Engineer: The site on this SEL1-like repeat protein from an unclassified Acinetobacter mixes hydrophobic helix faces with loops that expose polar backbone. How can an 80-residue helical minibinder satisfy both?

The target sequence is MNKKTILALCLSAVFLMACSSKEQREFKSALKIAQSGDATAQMKVGDLYLSGTGTEQNIEQSVHWYKAAADQGTTVAFAWLMTQAYQGNSHADQVIRKMQQDGNIFLAHWVLDLAKKNS

The starting binder is MSRLLRRLARRIDLSGVSKEEIFFLAAADMLMDINAERREFIRRVSEIPSDDSEAIEEEAEEFRDEVDEKLEDLEEFANE

The two are predicted to dock like this:
Amino acid sequence: MNKKTILALCLSAVFLMACSSKEQREFKSALKIAQSGDATAQMKVGDLYLSGTGTEQNIEQSVHWYKAAADQGTTVAFAWLMTQAYQGNSHADQVIRKMQQDGNIFLAHWVLDLAKKNS
Amino acid sequence: MSRLLRRLARRIDLSGVSKEEIFFLAAADMLMDINAERREFIRRVSEIPSDDSEAIEEEAEEFRDEVDEKLEDLEEFANE
């Protein structure tokens, strides 16, 4: 391997480490804001867990943060949970069942059944 | 154009959003409306004497009719 090739590999490694650090800072910043109760930040943390950006991918944590946003009346978060349950995410389905049991919403599974019939 | 779609588009930018996602956004919006109506129904019934079964039944019928209308709207939207 010549000096130009070695230098290119080193610069690529430094660039990749810098990108990973940026993603970790993005995740930690979003998490701090989400923990304070901000629904938009809660959905962002959910997205970062889902994609594994700045953190290890964790589907269950993604659902838990989207539930937090949905509990605050966020339509987008509740729609996301129903979409996930429709696509077979058992964590999202369990959350919807709990929300119905607690009286926070009803007819969610009727909607899911309607979507399956018309697919 | 569906009433549900027009109402949703006024509030949310739907460009690039899949048909499946649009359906669940409309459904979520409607289910939240139904839950708000359910809370109001419970409040109204709580003010009716428990032995006035005719008044209680009338409130229940009105709530049922409102919910049925919304569910019919979503069924029509799902078939489009």

Analyst: Its second helix lies across the site, and its third adds contacts along one side. All structures and binding effects here are computed, not measured.

Engineer: What does M32Y do? The binder's Met32, in helix 2, rests against the target's Gly73 and Thr75.

Analyst: It gives a better predicted binder and becomes the incumbent. Tyr32 keeps those contacts, reaches target Phe78 and Ile105, and hydrogen-bonds to the backbone of target Ala70. The ring probably covers more nonpolar surface while its hydroxyl finds a polar partner. Binder Arg11 also gains a hydrogen bond to target Thr75.

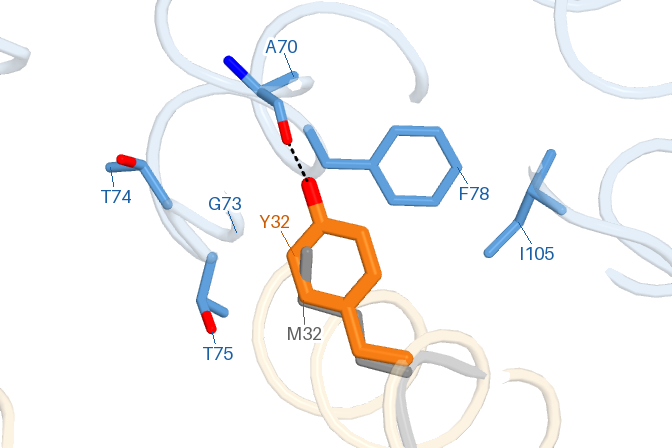
M32Y beside target Ala70, Gly73, Thr75, Phe78 and Ile105, with the old side chain gray, the new one orange and target residues blue. The close-ups each come from a single predicted structure, whose polar contacts are dashed; a bond that most other predictions lack is treated as absent in the text.

Engineer: And F24L? Binder Phe24 sits among the target's Ala79, Met82, Thr83, Tyr86, Val111, Leu112 and Ala115.

Analyst: Predicted affinity decreases sharply, and the binder has no reliable placement. Leucine is hydrophobic too, but is probably too small to bridge the target helices as the ring does.

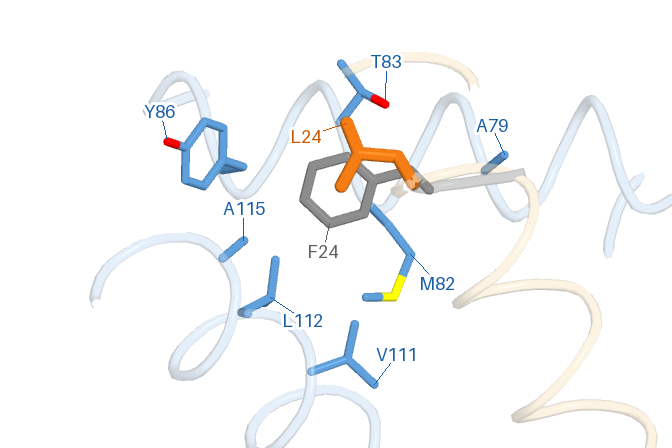
F24L overlaid on the earlier pose, with target Met82, Tyr86, Val111 and Leu112.

Engineer: Binder Asn35, further along helix 2, hydrogen-bonds to the backbone of target Asn104 and touches Ile105. What about N35R?

Analyst: It is predicted to be strongly deleterious, leaving the binding geometry uncertain. Arginine can donate hydrogen bonds, but a short amide likely fits against this loop where a long, charged chain cannot.

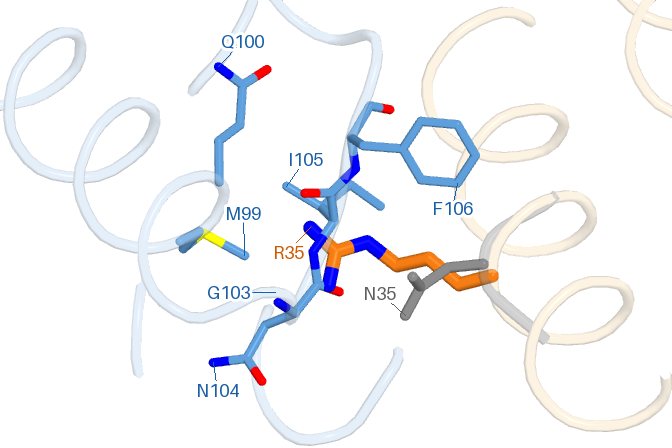
N35R superimposed on the earlier pose, near target Gly103, Asn104, Ile105 and Phe106.

Engineer: At the start of that helix, binder Glu20 leans on target Tyr86 and hydrogen-bonds to Gln87. How does E20I fare?

Analyst: Predicted affinity increases, so the incumbent now carries M32Y+E20I. Ile20 stays against Tyr86 and gives up the hydrogen bond. A nonpolar side chain may suit that ring better than a carboxylate, which is costly to strip of water. Elsewhere, binder Ala28 gains target Thr75, while binder Leu31 loses target Phe78.

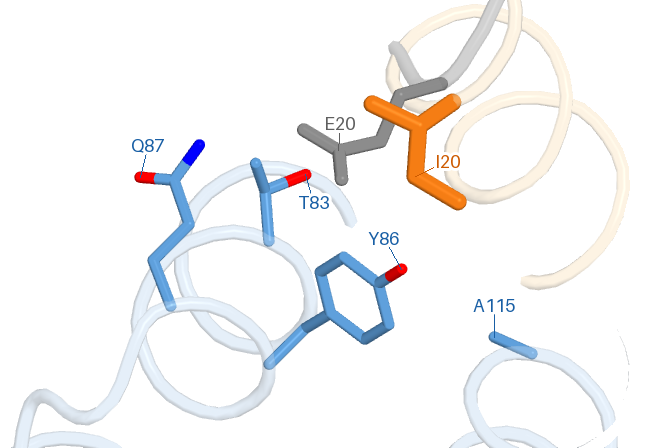
E20I with target Thr83, Tyr86, Gln87 and Ala115.

Engineer: What happens with D29E? Binder Asp29, in helix 2, hydrogen-bonds to target Thr75.

Analyst: It is predicted to be neutral, and the incumbent keeps Asp29. The longer glutamate touches Thr75 without the hydrogen bond, which suggests that this bond is dispensable.

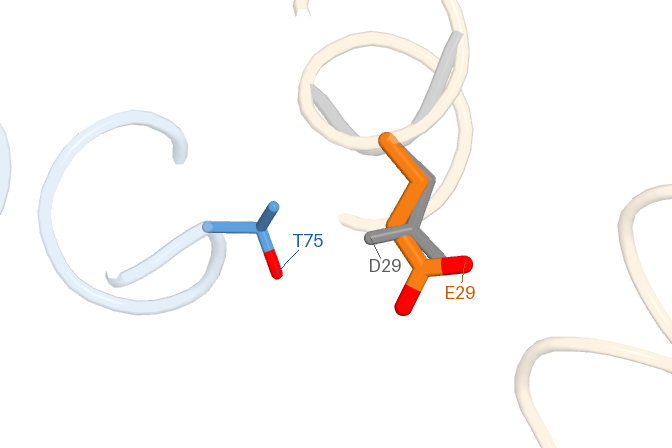
D29E next to target Thr75.

Engineer: Consider A28Y+A78Y. Binder Ala28, in helix 2, meets target Thr75, Phe78 and Ala79, and binder Ala78, in helix 3, meets target Leu114.

Analyst: That design is expected to be a much weaker binder. Tyr28 contacts target Thr75, Phe78 and Ile105, while Tyr78 contacts target Leu114, Ala115 and Asn118 and hydrogen-bonds to the Ala115 backbone. However, binder Tyr32 loses its hold on target Ala70 and Gly73, and binder Asp29 loses its hydrogen bond. The added bulk may displace helix 2, though neither substitution can be blamed alone.

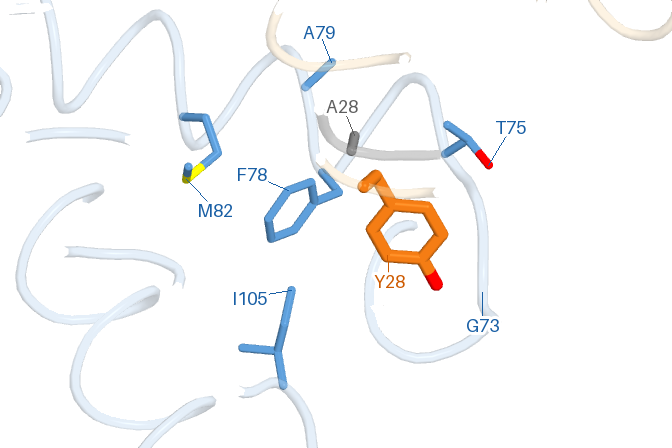
A28Y among target Thr75, Phe78, Ala79 and Ile105.

Engineer: How about Y32Q? Binder Tyr32 bonds to the target's Ala70 backbone and lies against Gly73, Thr75, Phe78 and Ile105.

Analyst: It is expected to hurt. Gln32 touches and hydrogen-bonds to target Thr75 but loses the other partners. Binder Leu31 also trades target Ile105 for Phe78, and binder Arg38 leaves target Phe106. A new hydrogen bond apparently cannot replace the ring's reach.

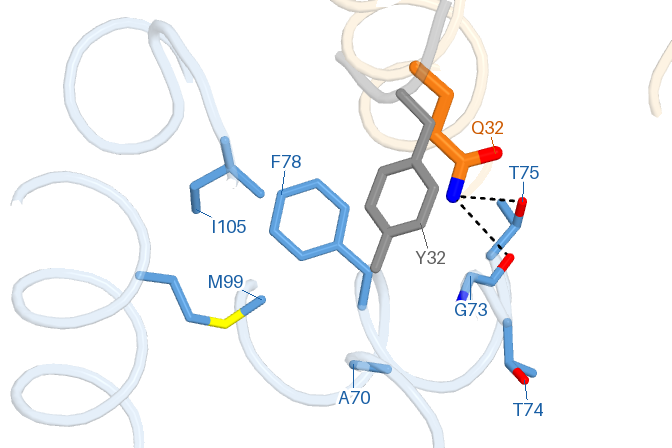
Y32Q with target Ala70, Gly73, Thr75, Phe78 and Ile105.

Engineer: Binder Leu31, midway along helix 2, nestles among target Met82, Ile105, Leu107, Ala108 and Val111. What does L31N do?

Analyst: It is a far poorer predicted binder, with no dependable bound arrangement. Asparagine is close to leucine in shape, but burying its amide among these nonpolar side chains would probably leave it short of hydrogen-bond partners.

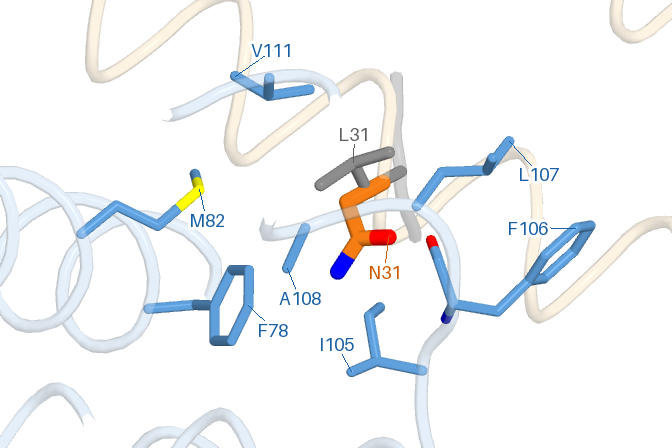
L31N laid onto the earlier pose, amid target Met82, Ile105, Leu107, Ala108 and Val111.

Engineer: And N35L+R38S? Binder Asn35 holds the target's Asn104 backbone and touches Ile105, while binder Arg38, a turn later, bonds to the target's Gly103 backbone and rests on Phe106.

Analyst: The pair is expected to hurt greatly, and no convincing complex emerges. Leucine's side chain cannot hydrogen-bond, and serine is much shorter than arginine, so the grip on the loop is plausibly lost. Their separate effects are unresolved.

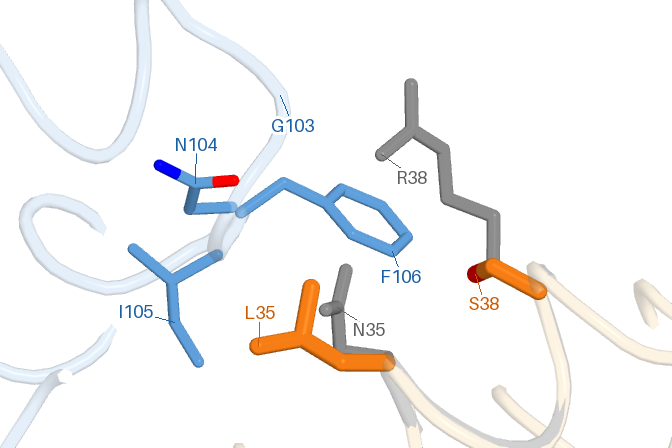
N35L+R38S overlaid on the earlier pose, beside the target loop from Gly103 to Phe106.

Engineer: What about N35F alone, replacing that same binder amide at target Asn104 and Ile105?

Analyst: Predicted affinity decreases steeply, and the binder's position is uncertain. Despite the hydrophobic neighbors, this spot seems to need a compact polar group that can pair with the backbone. Arginine, leucine and phenylalanine all miss that description.

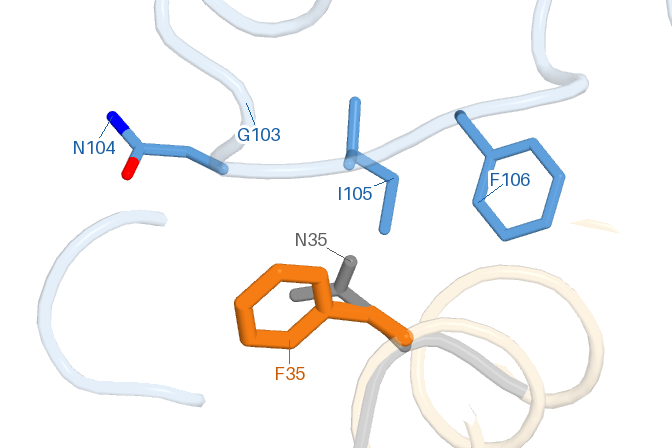
N35F placed on the earlier pose, with target Gly103, Asn104, Ile105 and Phe106.

Engineer: How does Y32N compare, given that binder Tyr32 spans from target Ala70 to Phe78 and Ile105?

Analyst: It is a poorer predicted binder than the incumbent. Asn32 touches only target Thr75. Binder Ala28 loses target Phe78, and binder Leu31 again swaps target Ile105 for Phe78. Like methionine and glutamine, asparagine appears unable to combine broad packing with the bond to Ala70.

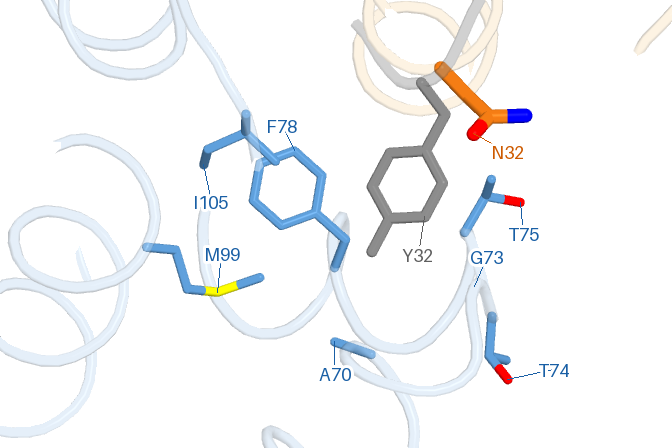
Y32N near target Ala70, Gly73, Thr75, Phe78 and Ile105.

Engineer: Take A28T+L31Y. Binder Ala28 faces target Thr75, Phe78 and Ala79, and binder Leu31 fills the hollow around target Met82, Ile105 and Val111.

Analyst: Together they are predicted to be severely deleterious, and the complex is poorly defined. Both add bulk and a hydroxyl where the surfaces already meet closely. Crowding is a reasonable guess, but either substitution or both could be responsible.

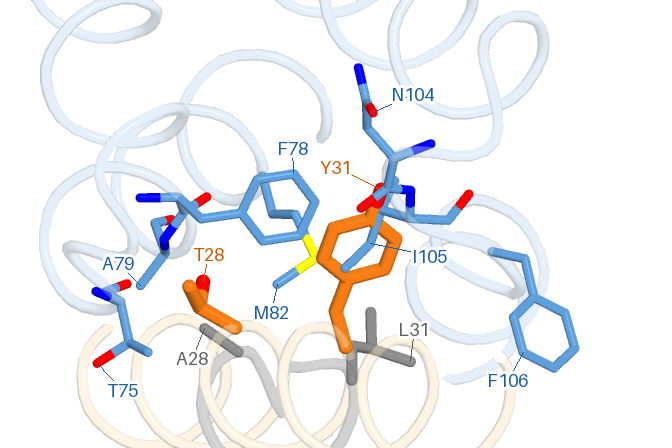
A28T+L31Y superimposed on the earlier pose, with target Thr75, Phe78, Ala79, Met82 and Ile105.

Engineer: Binder Arg39, in helix 2, only grazes target Asn104. What does R39E change?

Analyst: Predicted affinity is essentially unchanged, so the incumbent stays. Glu39 makes no persistent contact with the target. The position is probably too peripheral for even a charge reversal to matter.

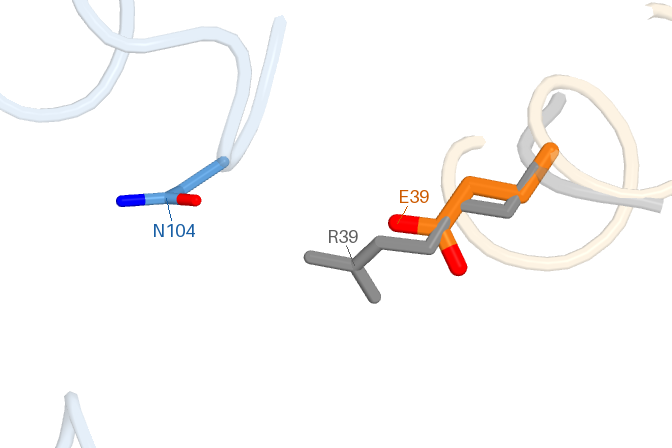
R39E near target Asn104.

Engineer: In helix 3, binder Lys70 has no lasting target contact, and binder Leu71 lies on target Leu107 and Trp110. What about K70L+L71K?

Analyst: This is predicted to be beneficial, and both substitutions join the incumbent. Leu70 just brushes target Leu107, while Lys71 keeps Trp110, perhaps by laying its aliphatic stem along the ring. Binder Asn35 and Val67 gain target Phe106, and binder Leu74 shifts from target Val111 to Trp110. Helix 3 may settle into a better fit, but the contacts do not clearly explain the gain or assign it to one substitution.

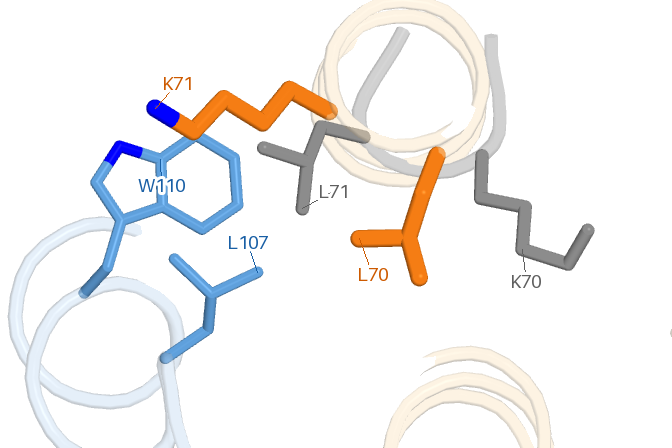
K70L+L71K with target Leu107 and Trp110.

Engineer: What of V67W? Binder Val67, also in helix 3, now touches target Phe106.

Analyst: The design is expected to be a far weaker binder. Trp67 contacts target Leu107 and Trp110 in place of Phe106, and binder Asn79 loses a hydrogen bond to target Asn118. The large indole may push the helix out of position.

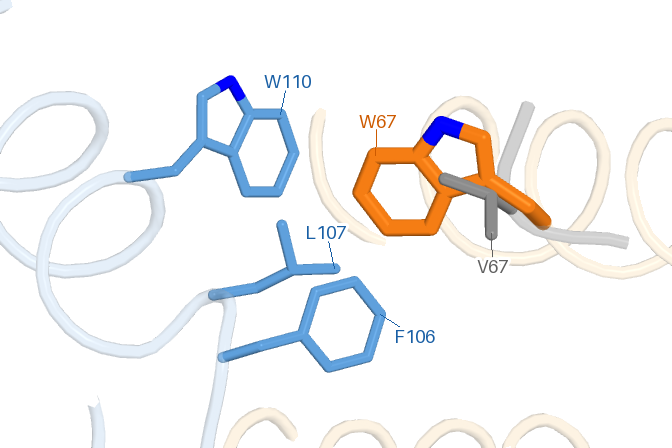
V67W beside target Phe106, Leu107 and Trp110.

Engineer: And L31T, where binder Leu31 contacts target Met82, Ile105, Leu107, Ala108 and Val111?

Analyst: Predicted affinity decreases substantially. Thr31 reaches only target Phe78 and Ile105. Binder Asn35 gains a bond to the target's Phe106 backbone, but it and binder Phe63 stop packing against that residue, and the bond to target Asn118 disappears. Threonine likely underfills the hollow and, like asparagine and tyrosine, brings a polar group into it.

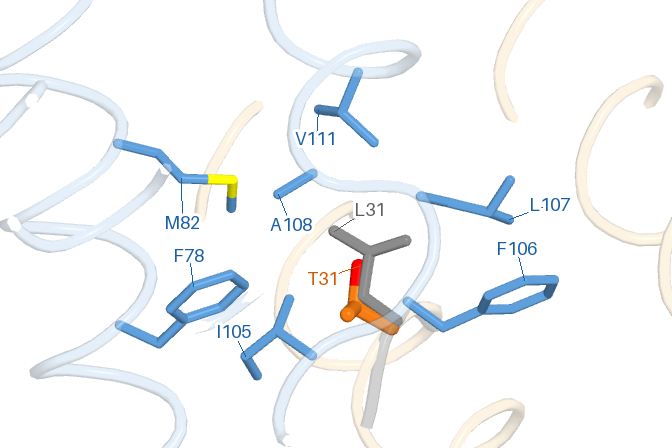
L31T among target Phe78, Met82, Ile105, Leu107, Ala108 and Val111.

Engineer: Which design is best overall?

Analyst: The one carrying E20I+M32Y+K70L+L71K. It is a much better predicted binder than the start, and its interface is modelled with confidence.

Its sequence is MSRLLRRLARRIDLSGVSKIEIFFLAAADMLYDINAERREFIRRVSEIPSDDSEAIEEEAEEFRDEVDELKEDLEEFANE

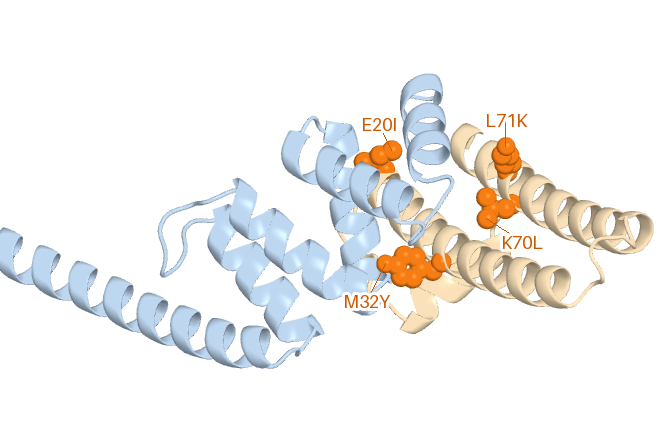
The whole final complex, with the target pale blue, the binder pale orange and side chains that differ from the start as orange spheres.

Engineer: So what does this target want from a binder?

Analyst: The predictions favor a hydrophobic core on binder helix 2, with an aromatic ring at 24 between the target helices and leucine at 31 in the neighboring hollow. Around it, they favor tyrosine at 32 reaching the target's Ala70 backbone, asparagine at 35 pairing with the target's Asn104 backbone, and isoleucine at 20 against target Tyr86. Helix 3 covers target Phe106, Trp110 and Leu114, and does best with Leu70 and Lys71 together and a modest side chain at 67. Binder positions 29 and 39 tolerate the substitutions tried.

The predictions argue against shrinking binder residues 24 or 32, putting polar groups at 31, replacing Asn35 with long or nonpolar side chains, or placing tryptophan at 67. Keeping alanine at 28 and 78 looks prudent, although that evidence comes only from paired substitutions.